The target is a bacterial hemerythrin domain-containing protein.

Target sequence: MKRERYLRDLSSEHHQALGLAREISTRVAEAVNFPALCDRVRSVFTTELTPHFVFEEQVILPELARLGESELVARTLKEHRQLRELVARLDENSALDEFAQLLKAHVRFEERTLFAVCQERFDAQAIAAIEKRSTQN

Starting nanobody, numbered sequentially along the chain: QVQLQESGGGLVQAGGSLRLSCAVSGITFSNYSMYWYRQAPGKQRELVAIIYTFGGTFYADSAKGRFTISRDNTKNTVYLQMDNLKPEDTAVYYCNARRYGGNYWGQGTQVTVSS

Computed backbone of the complex, before any changes:
Amino acid sequence: MKRERYLRDLSSEHHQALGLAREISTRVAEAVNFPALCDRVRSVFTTELTPHFVFEEQVILPELARLGESELVARTLKEHRQLRELVARLDENSALDEFAQLLKAHVRFEERTLFAVCQERFDAQAIAAIEKRSTQN
Amino acid sequence: QVQLQESGGGLVQAGGSLRLSCAVSGITFSNYSMYWYRQAPGKQRELVAIIYTFGGTFYADSAKGRFTISRDNTKNTVYLQMDNLKPEDTAVYYCNARRYGGNYWGQGTQVTVSS
């Protein structure tokens, strides 16, 4: 089963996020230009990941919660919080590597588990409501 | 050849309105999420708004309640309606089209809001 239209943009963003995680891991291993990498990760987080998390939190997760998927919702929110906390302290030892590892694991969880449940559980009415939603930070 | 052309910028007094347009050619427009960014002199480029392929939207905090993003897939055009403009909205505004395997930018249109 492949992504439905309402998840397709989010899955495209997941692919970009995996690219960022790989870039971080490579550059951390090279131990070069650490401050510039931190600045780049903060910029991508603010401009690309934050809108992604906000859409999930304000649109996707409330529908899953209404359907009783409270454990998936709680895990998603926890991992979003952890990623936000890591971004806030990227200057500390290991935080970049921890961020890359968690981001990769989180994307895999969303693609393999969270989105599969969305596609199984969401009906046409829920999808139509999702397509009309406006989000904000 | 992919082309994104912004228009509708200009000089406006604070409290006024502008409507930006970005006409897109060379891609299947309906498959791309459309973004508006802005960049003021000496500042980092910042996200303003997103409209996804399915119609959902996102607004940055600075745009909340004042700006509205929309798209017309029959005209291959994304719009940014900007109301109640403030001097801090002065910037070059860029449209951006994204999907996996494609990321294209316009050249920008200047918006200047006088106090």
């Amino acid at each position: 089963m492949k992504r439905e239209r309402y998840l397709r943009d989010l899955s495209s963003e997941h692919h970009q996020a995996l690219g960022l995680a790989r870039e971080i891991s490579t550059r951390v291993a090279e131990a070069v230009n650490f401050p510039a990498l931190c600045d780049r990760v903060r910029s991508v987080f603010t401009t690309e990941l934050t809108p992604h998390f906000v859409f999930e939190e304000q649109v996707i997760l409330p529908e899953l919660a209404r359907l009783g998927e409270s454990e998936l919702v709680a895990r998603t929110l926890k991992e979003h919080r952890q990623l936000r906390e890591l971004v806030a302290r990227l200057d500390e030892n290991s935080a970049l590597d921890e961020f890359a590892q968690l981001l990769k694991a989180h994307v895999r969880f969303e693609e393999r588990t969270l989105f599969a449940v969305c596609q199984e559980r969401f009906d046409a009415q829920a999808i139509a409501a999702i397509e009309k939603r406006s989000t904000q930070n | 050849q992919v082309q994104l052309q912004e228009s509708g910028g200009g000089l406006v007094q604070a409290g006024g309105s502008l409507r930006l347009s970005c006409a897109v050619s060379g891609i299947t427009f309906s498959n791309y999420s459309m973004y508006w960014y802005r960049q003021a002199p000496g500042k980092q480029r910042e996200l303003v708004a997103i409209i996804y392929t399915f119609g959902g939207t996102f607004y940055a905090d600075s745009a909340k309640g004042r700006f509205t993003i929309s798209r017309d897939n029959t005209k291959n055009t994304v719009y940014l309606q900007m109301d109640n403009l403030k001097p801090e909205d002065t910037a070059v505004y860029y449209c951006n089209a994204r999907r996996y395997g494609g990321n294209y930018w316009g050249q920008g249109t200047q918006v200047t809001v006088s106090s």

All structures here, and all judgments of whether binding rises, falls or holds, are computed rather than measured.

If Phe54Pro/Gly56Phe/Phe58Ala is applied to the binder's CDR2, predicted binding goes up sharply. Gly56 only grazed the target, whereas Phe56 packs against target Tyr6, Phe55, Ile130, Glu131 and Ser134. Pro54 keeps to target Arg5, giving up the old ring's wider contacts, and Ala58 touches only target Phe55. The pose shifts, and binder Thr57 loses its hydrogen bonds to target Arg133 and Thr135. The new ring at 56 plausibly buries hydrophobic surface, though the mutations share the credit. This mutant becomes the running best.

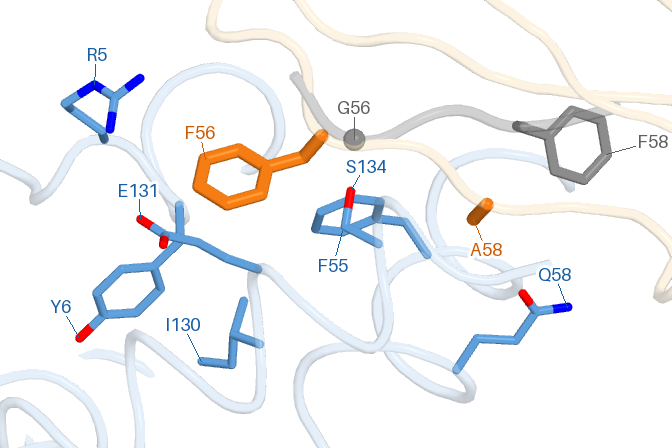
Phe58Ala and Gly56Phe near target Tyr6, Phe55, Ile130 and Ser134, with old side chains gray, new ones orange and target residues blue. Only one of the repeated predictions is pictured each time, with dashes for its possible hydrogen bonds; the text goes by what most predictions agree on, which may be fewer bonds.

Given Ser33Asp/Arg99Glu, the model expects greatly diminished binding. Ser33 in CDR1 hydrogen-bonded to target Asp9, and Arg99 in CDR3 brushed target Gln16. The mutant docks differently, with Glu99 forming salt bridges to target Lys78 and Arg81. Added negative charge may disfavor the original, acidic site, and the new pairings evidently do not compensate.

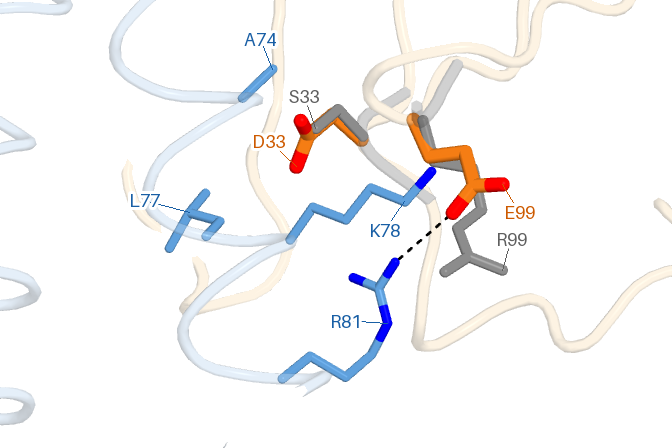
Arg99Glu and Ser33Asp by target Ala74, Leu77, Lys78 and Arg81, with the old binder laid onto the new pose.

For Thr57Gln/Tyr100His, predicted affinity falls far below the running best. Thr57 in CDR2 hydrogen-bonded to target Ser134, while Tyr100 in CDR3 lay against target His15 and Gln16. The model cannot place the mutant reliably. Glutamine may be too long for threonine's bond, and histidine offers a smaller, more polar ring.

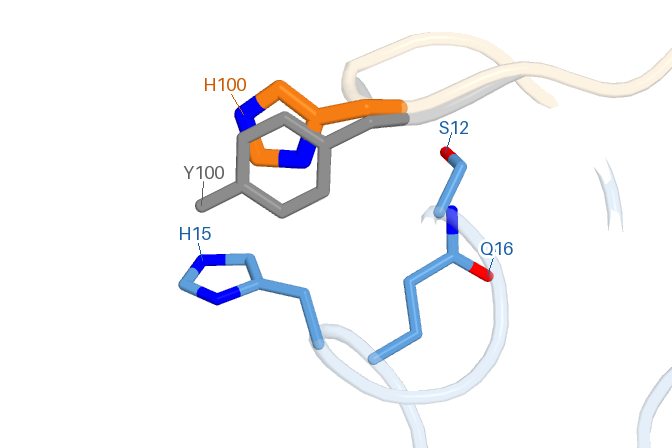
Tyr100His laid onto the earlier pose, near target Ser12, His15 and Gln16.

If Ala58Phe restores the original CDR2 residue, binding is predicted to go up. Alanine reached only target Phe55, but the ring covers target Thr50, Pro51 and Val54. The pose shifts again: binder Phe56 gains target Val54 and Pro54 gains target Phe55, while binder Tyr35 and Tyr37 lose contacts. A broad nonpolar face seems to suit this patch, and the earlier gain may have come despite the alanine. Phe58 joins the running best.

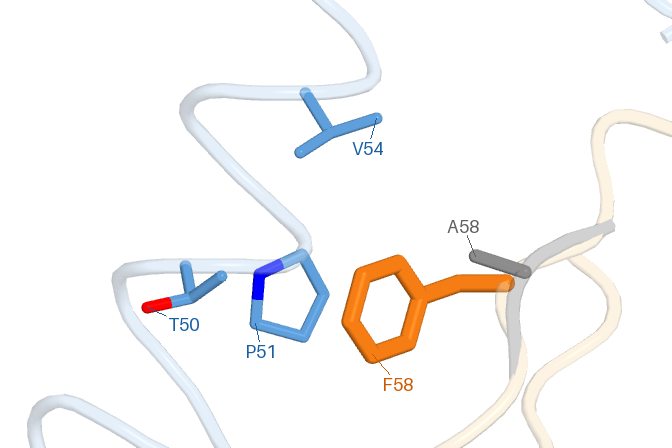
Ala58Phe against target Thr50, Pro51 and Val54, with the old binder laid onto the new pose.

Given Thr53Val/Phe58Ala/Tyr100Phe, expected binding is much weaker. Thr53 in CDR2 hydrogen-bonded to target Asp9 through both backbone and side chain; valine has a similar shape but no hydroxyl. The mutant also removes the ring from target Pro51 and the hydroxyl from Tyr100, which rested on target His15. No dependable pose emerges, and the blame cannot be divided.

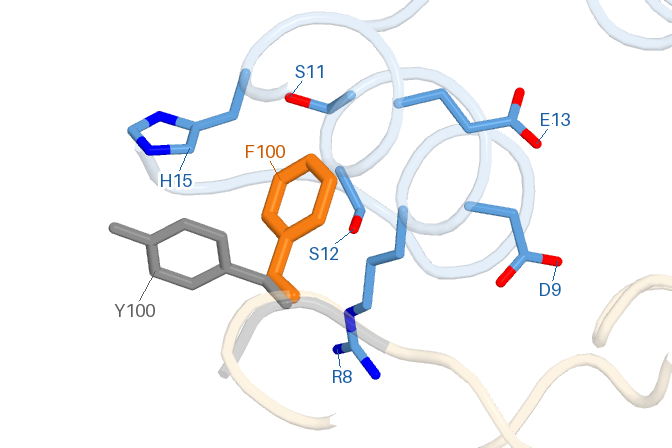
Tyr100Phe laid onto the earlier pose, near target Arg8, Ser11, Ser12 and His15.

With Tyr52Met, predicted affinity drops steeply from the running best. This CDR2 tyrosine packed on target Asp9, Glu13 and Phe55 and hydrogen-bonded to Glu13. Methionine alone is enough to leave the pose uncertain, suggesting that this partly polar, partly aromatic site needs a rigid ring with a polar tip.

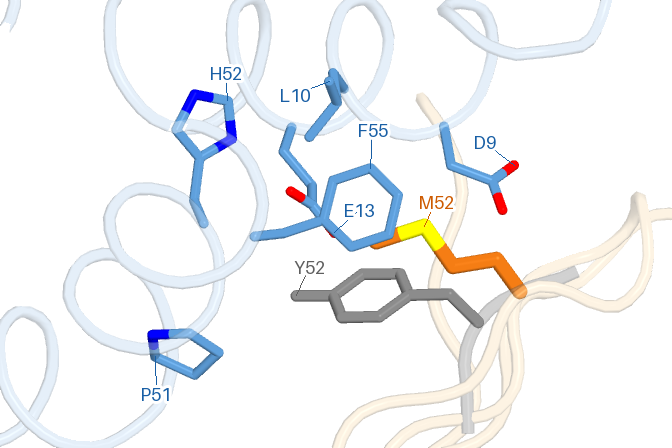
Tyr52Met among target Asp9, Glu13, Pro51 and Phe55.

If Phe56Gly/Phe58Leu is applied, modelled binding goes down heavily. Binder Phe56 lay across target Val54, Phe55, Gln58, Val59, Ser134 and Asn137, with a backbone hydrogen bond to Ser134. Glycine removes that side chain, and leucine shrinks the cover over target Pro51. Lost hydrophobic packing probably explains why no convincing complex forms.

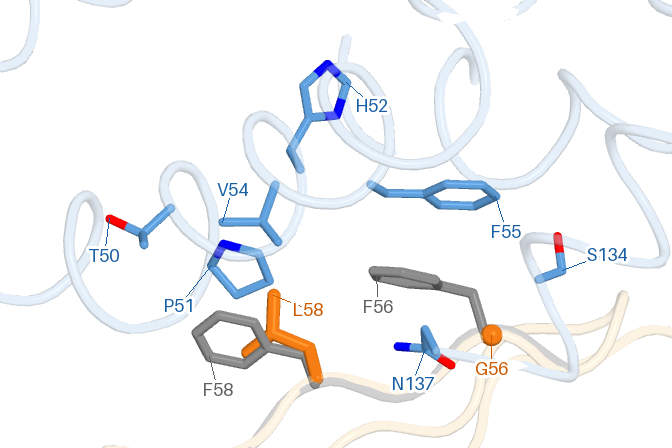
Phe56Gly and Phe58Leu laid onto the earlier pose, near target Pro51, Val54, Phe55 and Ser134.

Given Tyr35Arg/Phe58Asn, the model expects far poorer binding. Tyr35 in CDR1 scarcely reached target Glu13. Arginine might pair with that acid, but the mutant has no reliable pose to show it. Meanwhile, small, polar asparagine seems a poor substitute for the ring on target Pro51 and Val54.

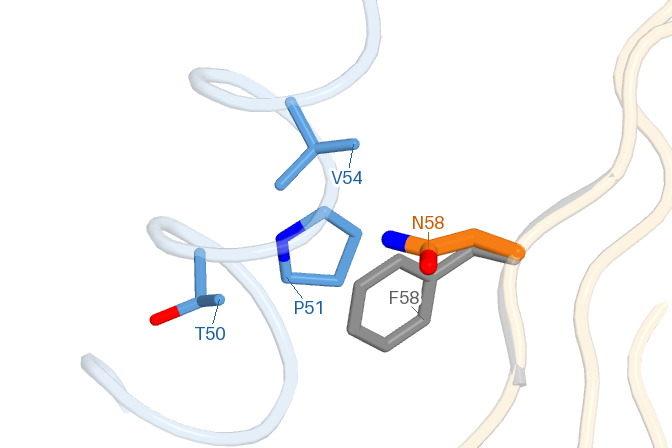
Phe58Asn laid onto the earlier pose, near target Thr50, Pro51 and Val54.

For Tyr35Phe/Phe56Met/Phe58Tyr, computed affinity is well short of the running best. These conservative swaps remove a hydroxyl near target Glu13, put a flexible chain where a ring met target Phe55, and add a hydroxyl near target Pro51. The pose becomes uncertain, hinting that shape matters as well as hydrophobicity.

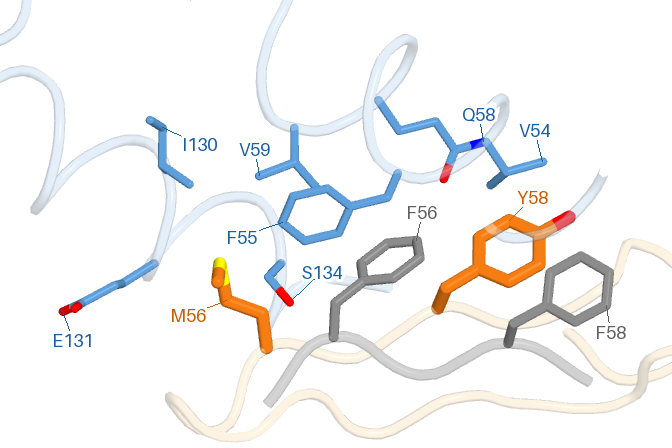
Phe56Met and Phe58Tyr near target Val54, Phe55, Gln58 and Val59.

If Tyr35Trp/Arg99Gly is applied, predicted binding goes up. The larger Trp35 packs on target Glu48, where tyrosine had only skimmed Glu13. Position 99 hardly meets target Ser12 before or after, but neighboring Tyr100 now packs on that serine and hydrogen-bonds to its backbone. Binder Ser33 loses its bond to target Asp9, and Tyr52 loses target Glu13, so those contacts appear dispensable. Tryptophan's reach or glycine's flexibility could be responsible. Both enter the running best.

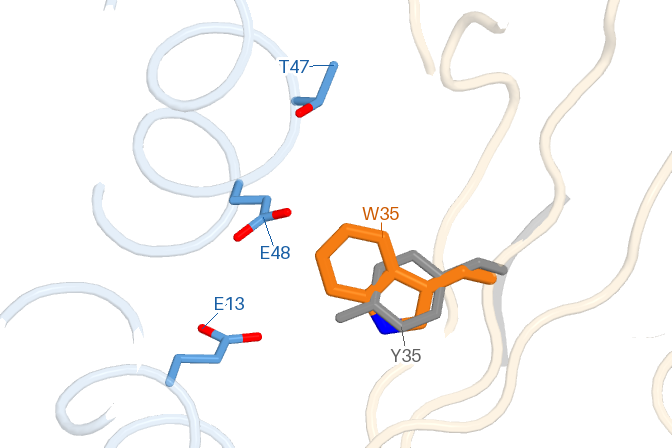
Tyr35Trp near target Glu13, Thr47 and Glu48.

Given Asn31Glu/Ser33Arg/Tyr52Ile, expected binding is greatly reduced. In CDR1, Asn31 and Ser33 lay at the fringe of target Arg8 and Asp9. The new charges look complementary, yet the model finds no trustworthy pose. Isoleucine also takes the binder's ring off target Asp9 and Phe55, a likely cost given the methionine result.

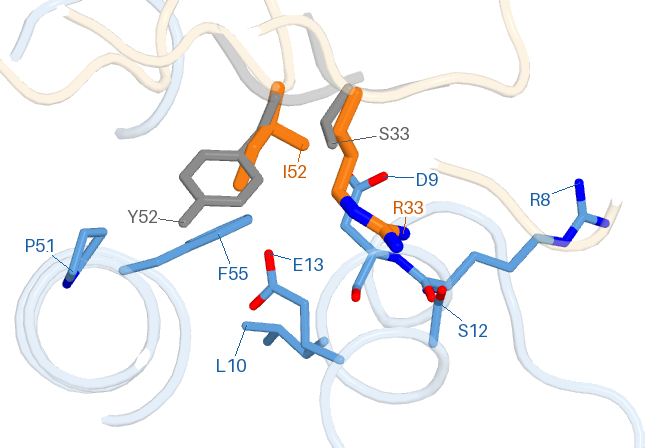
Tyr52Ile and Ser33Arg laid onto the earlier pose, near target Arg8, Asp9, Glu13 and Phe55.

With Ser33Glu/Tyr100Lys, predicted affinity lies far beneath the running best. Binder Tyr100 spread over target Arg8, Ser11, Ser12 and His15, a surface lysine probably cannot cover as well. Each mutation also brings like charges together, Glu33 near target Asp9 and Lys100 near target Arg8, though the uncertain pose cannot confirm repulsion.

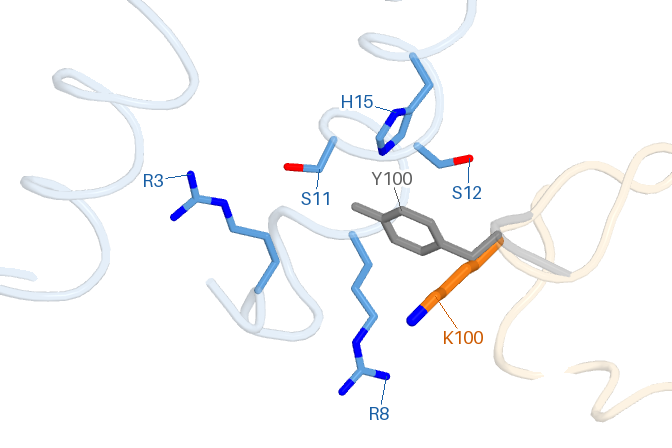
Tyr100Lys laid onto the earlier pose, near target Arg8, Ser11, Ser12 and His15.

If Phe56Glu is applied, binding is predicted to go down sharply. A carboxylate replaces the ring that lay against target Val54, Phe55 and Val59, and no credible pose remains. This single mutation shows that position 56 matters, probably because its nonpolar surroundings reward an aromatic face and offer a charge little.

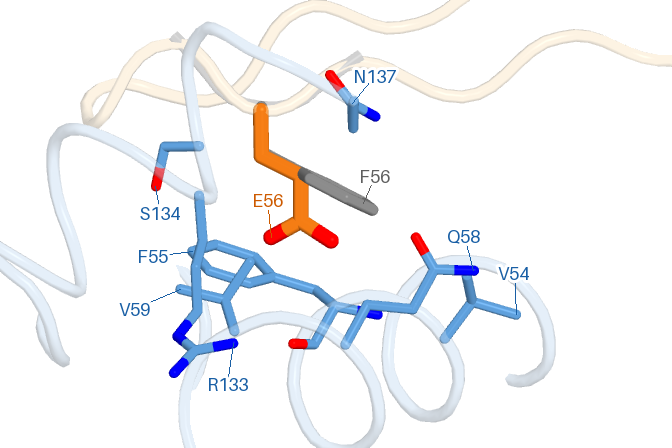
Phe56Glu laid onto the earlier pose, near target Val54, Phe55, Val59 and Ser134.

Given Tyr52Glu/Phe56Tyr/Tyr100Phe, the model expects much diminished binding and cannot settle on a pose. Glu52 replaces a ring with an acid beside target Asp9, Tyr56 adds a hydroxyl to the ring on target Phe55, and Phe100 lacks the hydroxyl that bonded to target Ser12. Any of these could contribute.

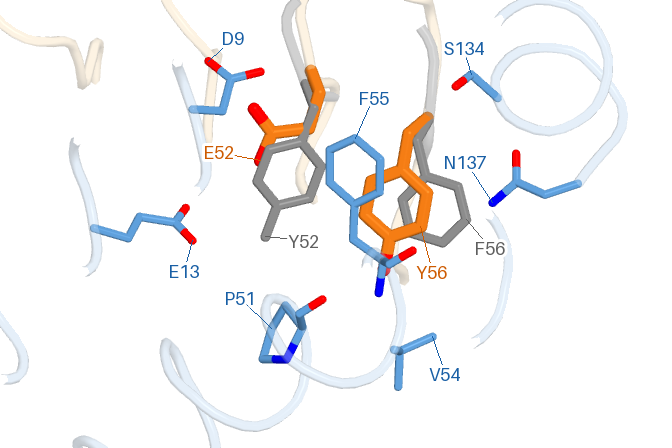
Phe56Tyr and Tyr52Glu laid onto the earlier pose, near target Asp9, Glu13, Val54 and Phe55.

For Phe58Leu/Gly99Phe, predicted affinity is far lower than in the running best. Leu58 keeps target Pro51 and Val54 but loses Thr50. Phe99 gains target Arg8, while binder Tyr100 loses its side-chain bond to target Ser12, and binder Pro54 and Phe56 slip off target Phe55 and Val54, respectively. The new contacts apparently cannot offset this loosening.

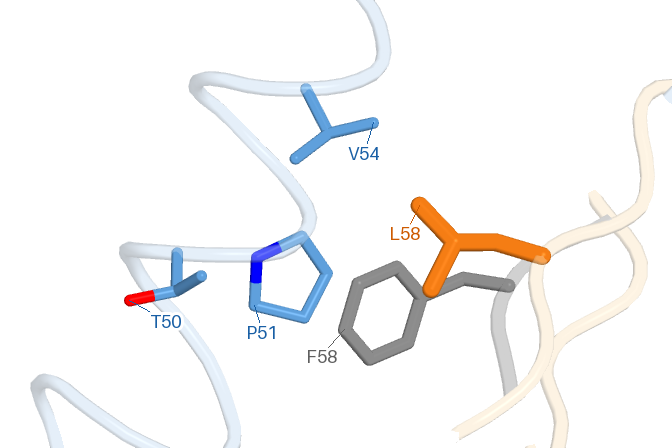
Phe58Leu against target Thr50, Pro51 and Val54.

If Ile50Leu/Phe58Ile is applied, modelled binding goes down greatly. Position 50 in CDR2 packs on target Pro51 either way, and Ile58, like leucine, misses target Thr50. Binder Trp35 gains target Pro51, and Tyr52 regains target Glu13. The missing ring is a plausible cause, but the contacts do not explain so large a drop.

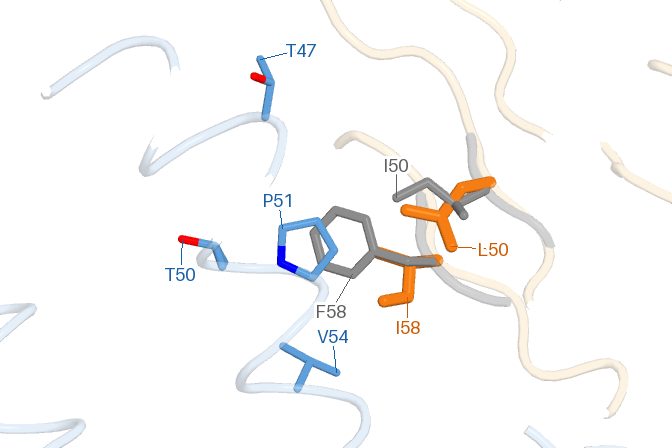
Phe58Ile and Ile50Leu near target Thr47, Thr50, Pro51 and Val54.

The best design overall carries Tyr35Trp/Phe54Pro/Gly56Phe/Arg99Gly, with the original Phe58 restored. It has a confidently modelled interface and is predicted to bind far better than the start.

Final sequence: QVQLQESGGGLVQAGGSLRLSCAVSGITFSNYSMWWYRQAPGKQRELVAIIYTPGFTFYADSAKGRFTISRDNTKNTVYLQMDNLKPEDTAVYYCNARGYGGNYWGQGTQVTVSS

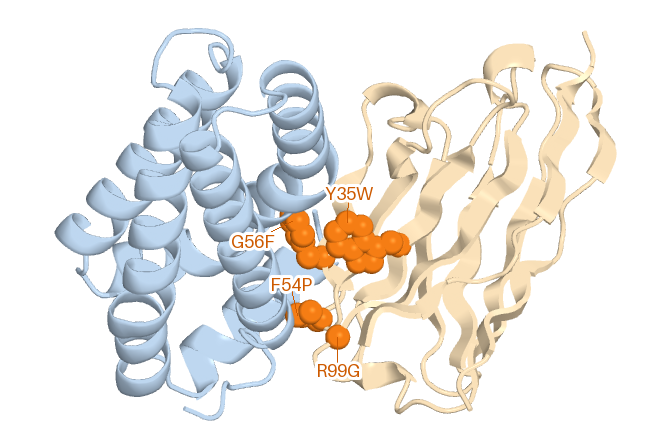
The final complex, with the target pale blue, the binder pale orange and side chains differing from the start as orange spheres.

Against this target, the predictions favor an aromatic CDR2: Tyr52 on target Asp9 and Phe55, Phe56 on target Val54, Phe55 and Val59, and Phe58 on target Thr50, Pro51 and Val54. Single mutations support each of these choices. Evidence is less direct for the hydroxyls of Thr53 and Thr57, bonded to target Asp9 and Asn137, for Tyr100 on target Ser12 and His15, and for Pro54, Trp35 and Gly99. Binder Arg98 keeps an untested salt bridge to target Glu48. The predictions disfavor trading the CDR2 rings for aliphatic or polar side chains, and every mutant that put a charge at 33 or replaced Tyr100 fared much worse, although always alongside other mutations.